Mutational analysis of a minibinder against Hydra actinoporin-like toxin 1

The target is Hydra actinoporin-like toxin 1, from Hydra vulgaris.

Target sequence: ASGAALGVIAKVGVDAALQQIDDVWKGKTVRYWKCAVENRSSKTLYALGTTQESGSMTTVFADIPPKSTGVFVWEKSRGAAKGAVGVVHYKYGNKVLNIMASIPYDWNLYKAWANVHLSDHKESFSDLYKGKNGAKYPTRAGNWGEVDGTKFFLTEKSHAEFKVIFSG

Starting minibinder sequence: QLSKEEIRRKANVLRKKVEIAGNDNLTIEEKAEAIKKAYLENGFKFSDESLEDTKEFLEAVRKAGKKITIEELAAYGDEEKLEEILEKMLKEL

Predicted complex (target, then binder):
Amino acid sequence: ASGAALGVIAKVGVDAALQQIDDVWKGKTVRYWKCAVENRSSKTLYALGTTQESGSMTTVFADIPPKSTGVFVWEKSRGAAKGAVGVVHYKYGNKVLNIMASIPYDWNLYKAWANVHLSDHKESFSDLYKGKNGAKYPTRAGNWGEVDGTKFFLTEKSHAEFKVIFSG
Amino acid sequence: QLSKEEIRRKANVLRKKVEIAGNDNLTIEEKAEAIKKAYLENGFKFSDESLEDTKEFLEAVRKAGKKITIEELAAYGDEEKLEEILEKMLKEL
């Protein structure tokens, strides 16, 4: 769709959506994650907000209709020795889909982690990072994770890709 | 999870970063190379991207004109755990 290379793309999966990000987004920061959230459910995922530990979402944060894939980029802040780290929140009916990625600045001191959780509220970064207050333990980047049927994969790279496949 | 030796090496590198960043006798390039050397001497990798990141950070600190602390140099992703570990290591050293 015109103007939809960042935002939302109808009827494509995470891999195609990530490739389309590459066509229009020219990142210059040394840490970022390109994220594709495939909504396989029958309900819209409404963009609810972000929790910023380090960096921010620098692209459009759009609602994701059923059978569509949302795409966005989270980037490190310039001039900081800090990574690209945060949580993205979508409203799903009366619940919140929480999506966390942590891409560190210093790979020698830290590992990269990802998590997802469909719960009653916006979850903190700390709960998702540590697996507390109902959240499952995070998945080490470079591995597929799955929480309550939602599959996800964060690459263990400074210029990372984050695939989230949400089934409802 | 982390071994005692791994914790020591991480603490050593962060301590060295603070020392080097605060050394007014060094240029940004000299500071960045010294930091790289400290990482390598403690058994860590240090890529060309890490070197460019370090120079960018050192320039930002120079422009801000303030002392650098371990808290300001800590990487994100595991911040609470790292701070707890570093505090324990500093007490033990």
């Amino acid at each position: 769709a015109s103007g939809a290379a960042l935002g939302v793309i109808a009827k494509v999966g995470v891999d195609a959506a990530l490739q389309q990000i590459d066509d229009v987004w020219k990142g210059k920061t040394v840490r970022y994650w390109k994220c594709a959230v495939e909504n396989r459910s029958s309900k819209t995922l409404y963009a609810l907000g972000t929790t910023q530990e380090s960096g921010s979402m620098t692209t459009v944060f759009a609602d994701i209709p059923p059978k569509s894939t949302g795409v966005f980029v989270w980037e490190k802040s310039r001039g900081a020795a800090k990574g690209a780290v945060g949580v993205v929140h979508y409203k799903y009916g009366n619940k919140v889909l929480n999506i966390m990625a942590s891409i560190p600045y210093d790979w020698n001191l830290y590992k990269a982690w990802a998590n997802v959780h469909l719960s009653d509220h916006k979850e903190s970064f700390s709960d998702l990072y540590k697996g507390k207050n109902g959240a499952k333990y995070p998945t080490r980047a470079g591995n597929w994770g799955e929480v309550d049927g939602t599959k996800f994969f964060l690459t263990e790279k400074s210029h990372a890709e984050f695939k989230v496949i949400f089934s409802g | 999870q982390l071994s005692k030796e791994e914790i020591r090496r991480k603490a050593n590198v962060l301590r060295k970063k603070v020392e080097i960043a605060g050394n007014d006798n060094l240029t940004i390039e000299e500071k960045a190379e010294a930091i790289k050397k400290a990482y390598l001497e403690n058994g860590f990798k240090f890529s060309d991207e890490s070197l460019e990141d370090t120079k960018e950070f050192l320039e930002a600190v120079r422009k801000a004109g303030k002392k650098i602390t371990i808290e300001e140099l800590a990487a994100y992703g595991d911040e609470e755990k790292l701070e707890e570990i570093l505090e324990k290591m500093l007490k033990e050293l």

All structures and effects on binding described here come from computational prediction, and none has been measured.

The first mutant carries K45T, in a binder loop where K45 hydrogen bonds through its backbone to target N108. Computed binding is essentially unchanged, so the starting sequence remains the working design. T45 keeps the backbone bond and adds a side-chain bond to N108, while the binder shifts and its D53 trades a salt bridge with target R31 for one with K76. These gains and losses may simply cancel.

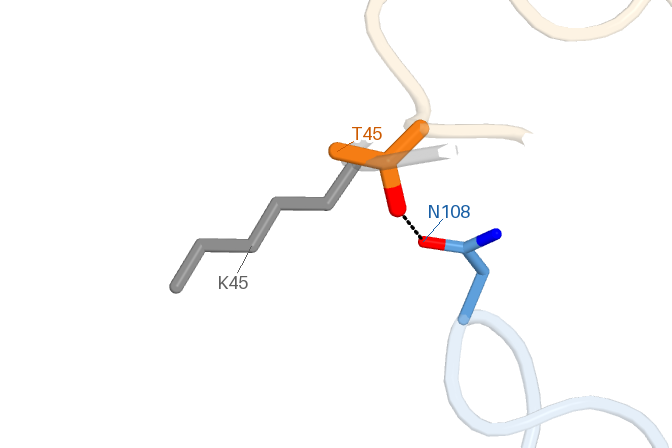
K45T beside target N108, with the old side chain in gray, the new one in orange and the target in blue. These views use one predicted model apiece and draw its polar contacts as dashes; a bond that most other predictions lack is treated as absent in the text.

L2E and R15K alter the binder's N-terminal loop and first helix, at positions with no lasting contact with the target. The predicted effect is neutral, and neither is kept. The new residues also stay out of the interface, which probably explains the indifference, although the binder does shift and bring its F57 and Y76 against target Y105.

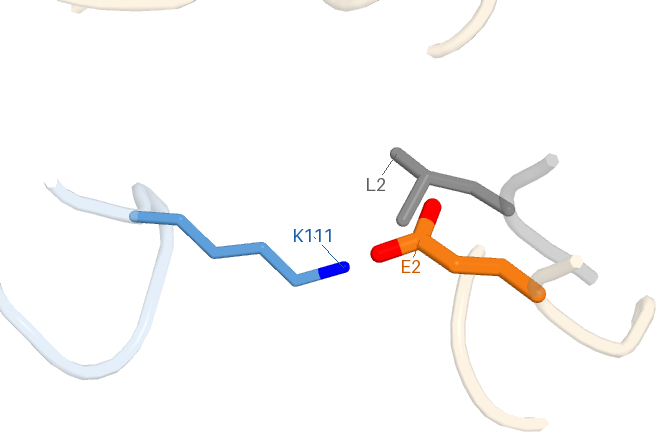
L2E, shown with target K111.

A75Y and D78L lie in the loop preceding the binder's fourth helix, where A75 grazes target Y110 and D78 rests against target Y129. The pair is predicted to destabilize the complex and is discarded. Y75 lies against Y110 and bonds to it through its backbone, but L78 leaves Y129, and the repositioned binder loses packing against target G79, A81 and K82. The losses seem to outweigh the gains, though neither mutation can be blamed alone.

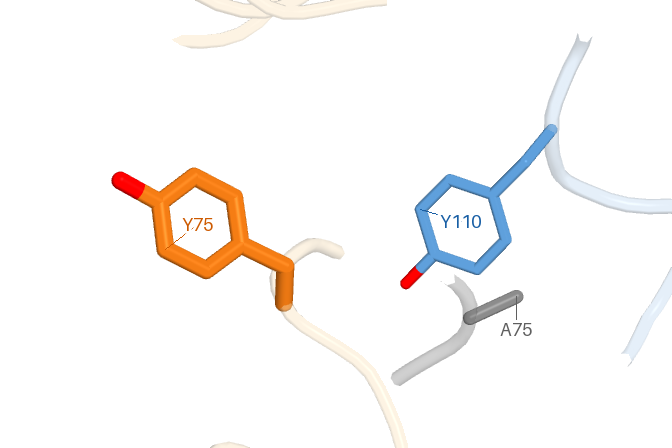
A75Y near target Y110, with the old binder superimposed on the new pose.

A75E and Y76F change the same loop, replacing that alanine and a tyrosine that touches and hydrogen bonds to target K82. Computed binding goes up, and this mutant becomes the working design. E75 hydrogen bonds to the backbone of target Y105 and D106 and lies against Y105 and Y110, while F76 settles against target F125 and Y129. A carboxylate suits exposed backbone amides and a phenyl ring suits an aromatic patch, so either mutation could contribute.

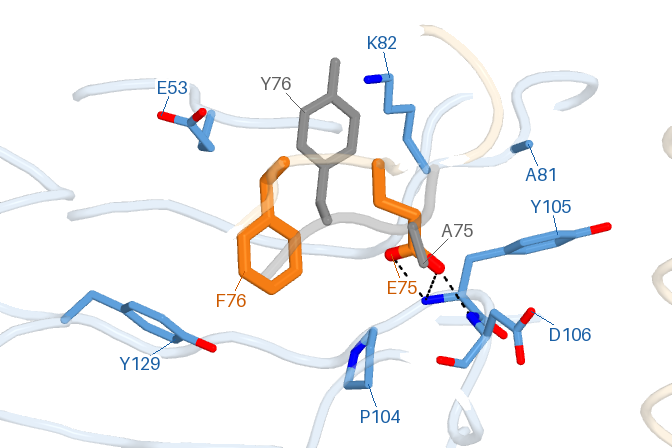
A75E and Y76F among target E53, A81, K82, P104, Y105, D106 and Y129.

E80Y replaces a glutamate in the binder's fourth helix that forms a salt bridge with target K130. The predicted effect is negative, and E80 stays. The tyrosine finds no stable partner, and as the binder moves, its E75 loses hold of target Y105. The charge pair probably helps to keep the neighbouring loop in position.

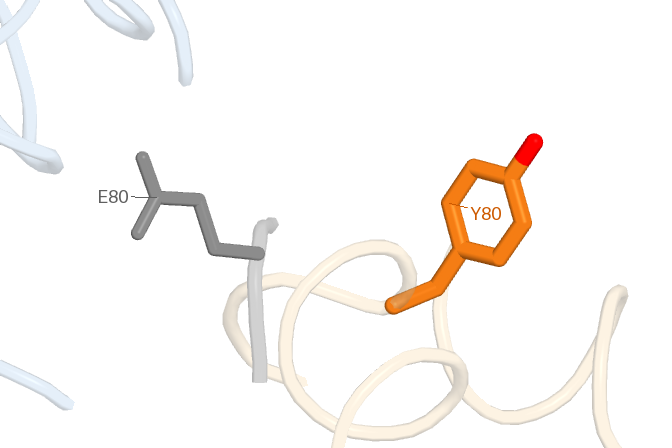
E80Y, with the old binder superimposed on the new pose and no target residue near enough to draw.

In the binder's third helix, T54Y enlarges a residue that only brushes target Y105. Computed binding holds about level, and the mutation is not adopted. Y54 packs against target A81 and Y105 and bonds to Y105 through its backbone, but binder D53 loses its salt bridge to target R31 amid other exchanges. The added packing appears to bring no net benefit.

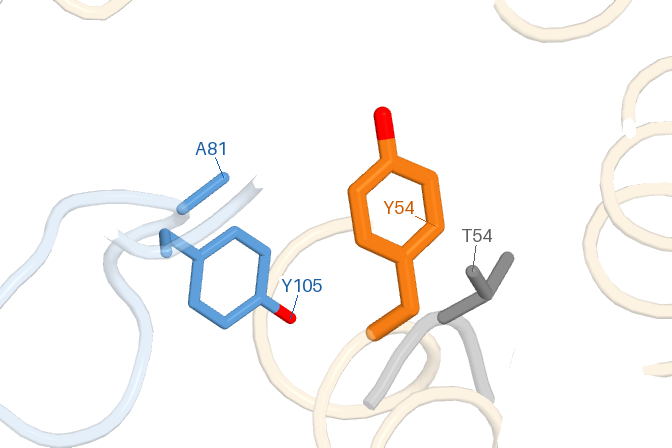
T54Y beside target A81 and Y105.

E75S and F76L replace the glutamate that bonds to the backbone of target Y105 and D106, and the ring that sits against target F125 and Y129. Together they are predicted to destabilize the complex, leaving the working design as it was. S75 scarcely reaches target Y110, and L76 moves to Y105 and Y110. Serine is probably too short to stand in for glutamate, and leucine may fit the aromatic patch poorly, but these effects cannot be separated here.

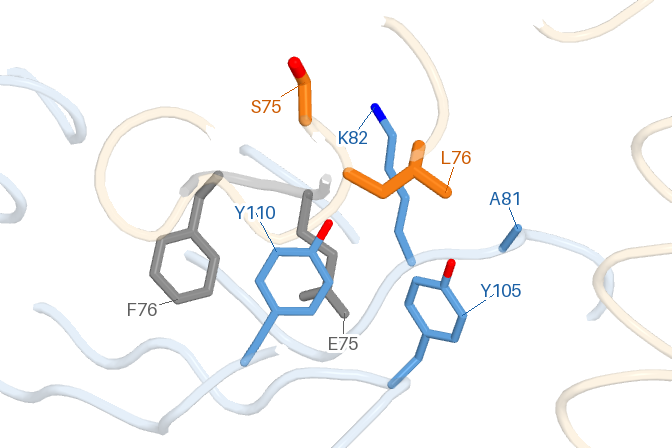
E75S and F76L with target A81, K82, Y105 and Y110, the old binder overlaid on the new pose.

K81E and L82A fall in the binder's fourth helix, where K81 has no persistent target contact and L82 leans on target Y110. The predicted effect is positive, and both mutations enter the working design. Neither new residue engages the target, so direct contacts do not explain the result. Elsewhere, binder Y39 and F44 gain packing against target L109, and binder S50 bonds to target N108 as F44 and K45 release it. The benefit may therefore be indirect.

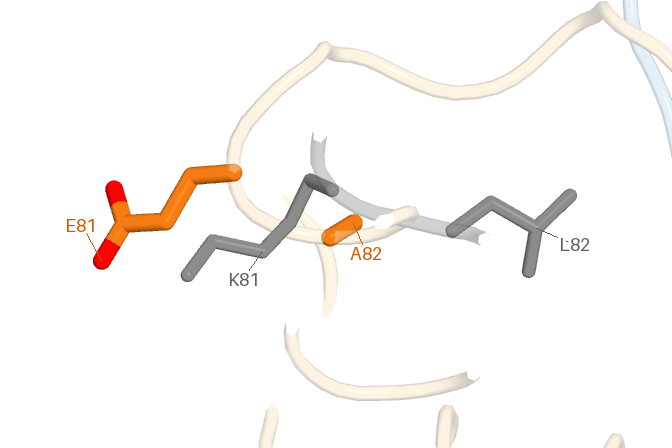
L82A and K81E, with the old binder overlaid on the new pose and no target residue near enough to draw.

The next mutant combines F44I with E75S. Binder F44, in a loop, touches target L109, while E75 by now bonds to the backbone of target G83, Y105 and D106 and nestles among K82, P104, Y105 and Y110. Computed binding goes down sharply, and the mutant is set aside. In the shifted complex, I44 meets target N108 instead, and S75 retains only packing against K82. Loss of the glutamate's hydrogen bonds is a likely cause, although reduced packing around L109 may add to it.

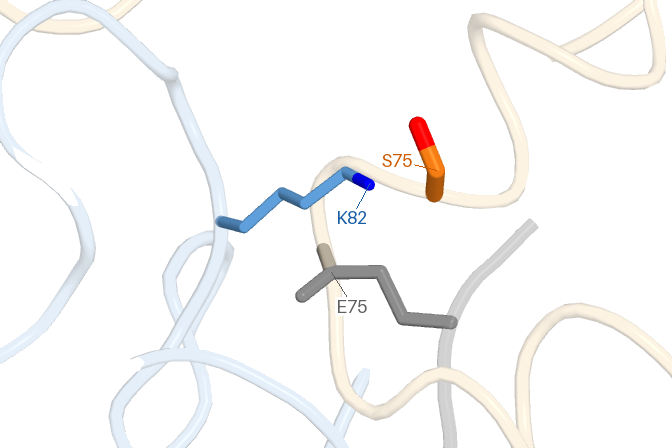
E75S near target K82, with the old binder superimposed on the new pose.

E75A and G77L replace the same glutamate and a nearby loop glycine, whose backbone bonds to the backbone of target K111 and to W113 and Y129. The predicted effect is strongly negative, and neither is retained. No reliable binding arrangement emerges, so new contacts cannot be described. Alanine cannot make the carboxylate's hydrogen bonds, and leucine may resist a backbone conformation that glycine allows.

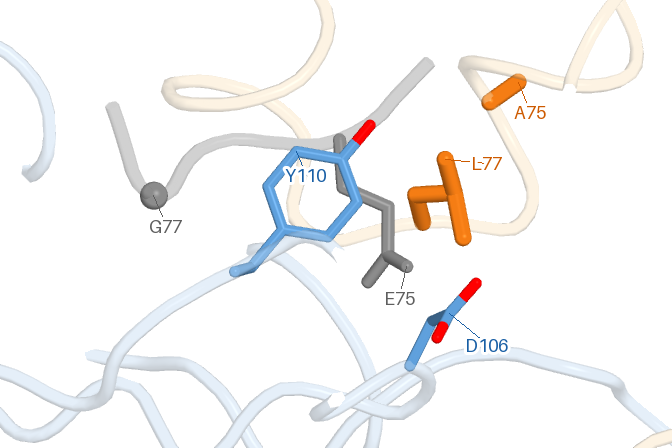
E75A and G77L with target D106 and Y110, the old binder overlaid on the new pose.

F76Y restores the starting tyrosine at the binder position that now lies against target F125 and Y129. This mutation is predicted to stabilize the complex and joins the working design. Y76 touches the same residues with no new hydrogen bond evident, so the contacts leave the gain unexplained. The result does suggest that the earlier success of A75E with Y76F owed more to the glutamate.

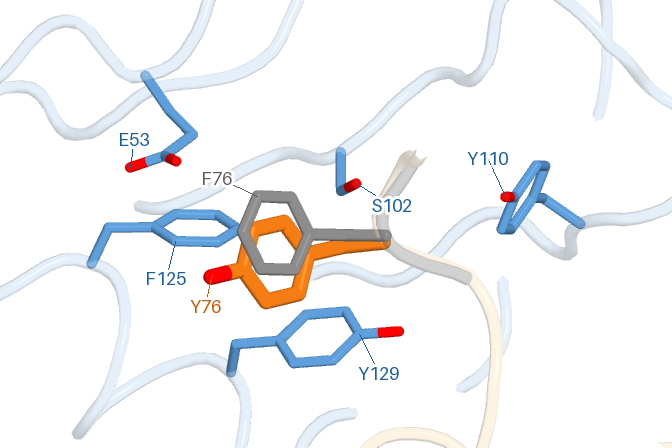
F76Y among target E53, S102, Y110, F125 and Y129.

K17R changes a lysine in the binder's first helix that pairs with target D106, and L73Y changes a loop residue that skims target A81, K82 and Y110. Computed binding goes down, so both are dropped. R17 preserves the salt bridge and Y73 rests on A81, but the backbone bonds from binder A74 to target K82 and from binder G77 to target K111 disappear. The larger ring may disturb the loop, though a part for R17 cannot be excluded.

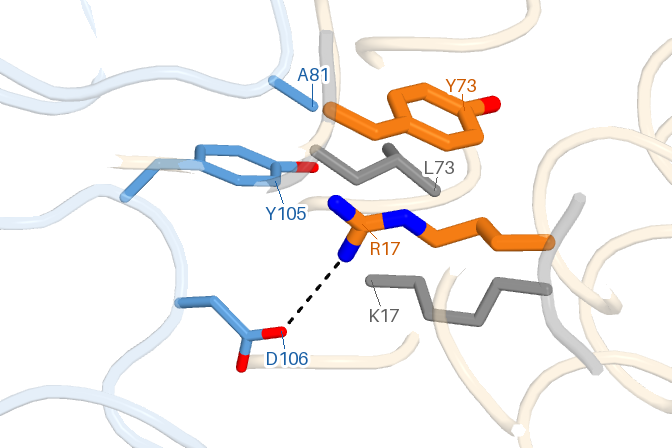
K17R and L73Y with target A81, Y105 and D106.

Y76R and G77Y replace the binder's ring against target F125 and Y129 and the glycine that bonds to target K111, W113 and Y129. They are predicted to destabilize the complex severely and are not carried forward. R76 still lies against F125 and Y129 and even forms a salt bridge with target E53. Y77 touches target Y110 and keeps the bond to Y129, but those to K111 and W113 are gone. The new charge pair apparently cannot make up for a less well seated loop.

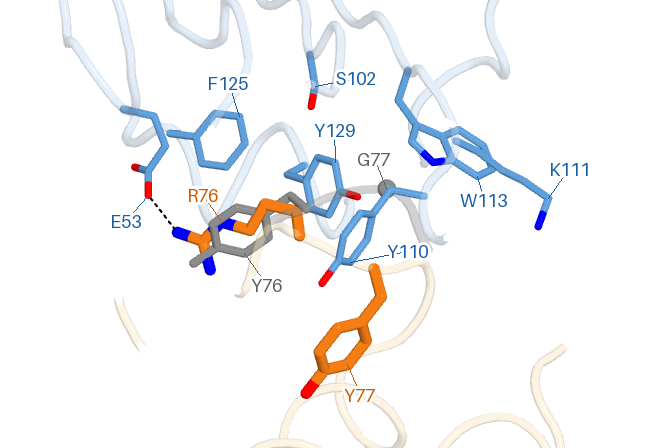
Y76R and G77Y among target E53, S102, Y110, K111, W113, F125 and Y129.

E72L and E75K remove acidic side chains from the binder loop, where E72 lightly touches target A81 and K82, and E75 bonds to the backbone of target G83, Y105 and D106. Computed binding goes down steeply, and the working design stands. The binder can no longer be placed on the target with any certainty. Lysine cannot accept hydrogen bonds from backbone amides, which plausibly accounts for much of the loss, although E72L is not tested alone.

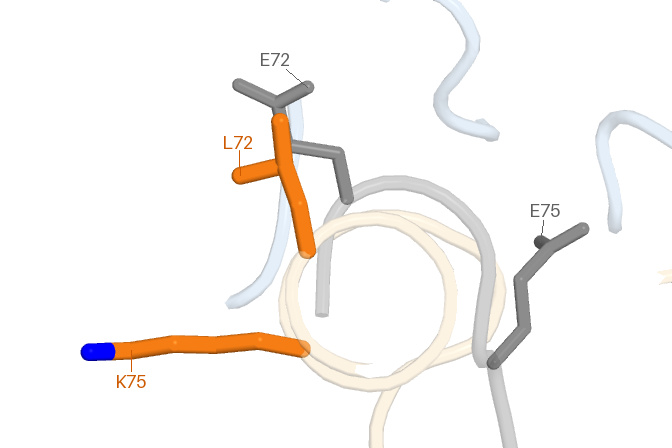
E75K and E72L, with the old binder superimposed on the new pose and no target residue near enough to draw.

The best design overall is the working design reached with F76Y. Because that mutation reverses Y76F, it differs from the start only by A75E, K81E and L82A. Its computed binding is far better than that of the starting design, and its interface is predicted with confidence.

Final minibinder sequence: QLSKEEIRRKANVLRKKVEIAGNDNLTIEEKAEAIKKAYLENGFKFSDESLEDTKEFLEAVRKAGKKITIEELAEYGDEEEAEEILEKMLKEL

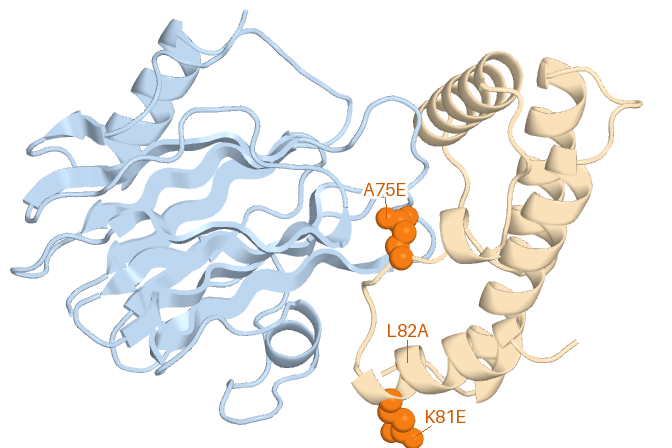
The final complex, with the target in pale blue, the binder in pale orange and side chains that differ from the start as orange spheres.

Against this target, the predictions favor a binder loop with glutamate at position 75, reaching the backbone of target G83, Y105 and D106. Position 76 is best served by an aromatic ring against target F125 and Y129, with tyrosine preferred to phenylalanine, and position 77 by a glycine whose backbone bonds to target K111, W113 and Y129. Glutamate is favored over tyrosine at position 80, near target K130 and K132, and E81 and A82 are favored as a pair despite making no lasting contact. The rest of the modelled interface rests on binder K10, L14, Y39 and F44 around target L109, on salt bridges from binder K17 to target D106 and binder D53 to target R31, and on nonpolar binder F57 and A60 against target G79 to A81.

The predictions disfavor short or positive side chains at position 75 and bulky ones at position 77, although each was tested only alongside another mutation. New tyrosines at positions 54, 73 and 75, alone or in pairs, add local packing without raising computed binding. Extra contact is thus not expected to help when it costs the hydrogen bonds that seat the loop on the target.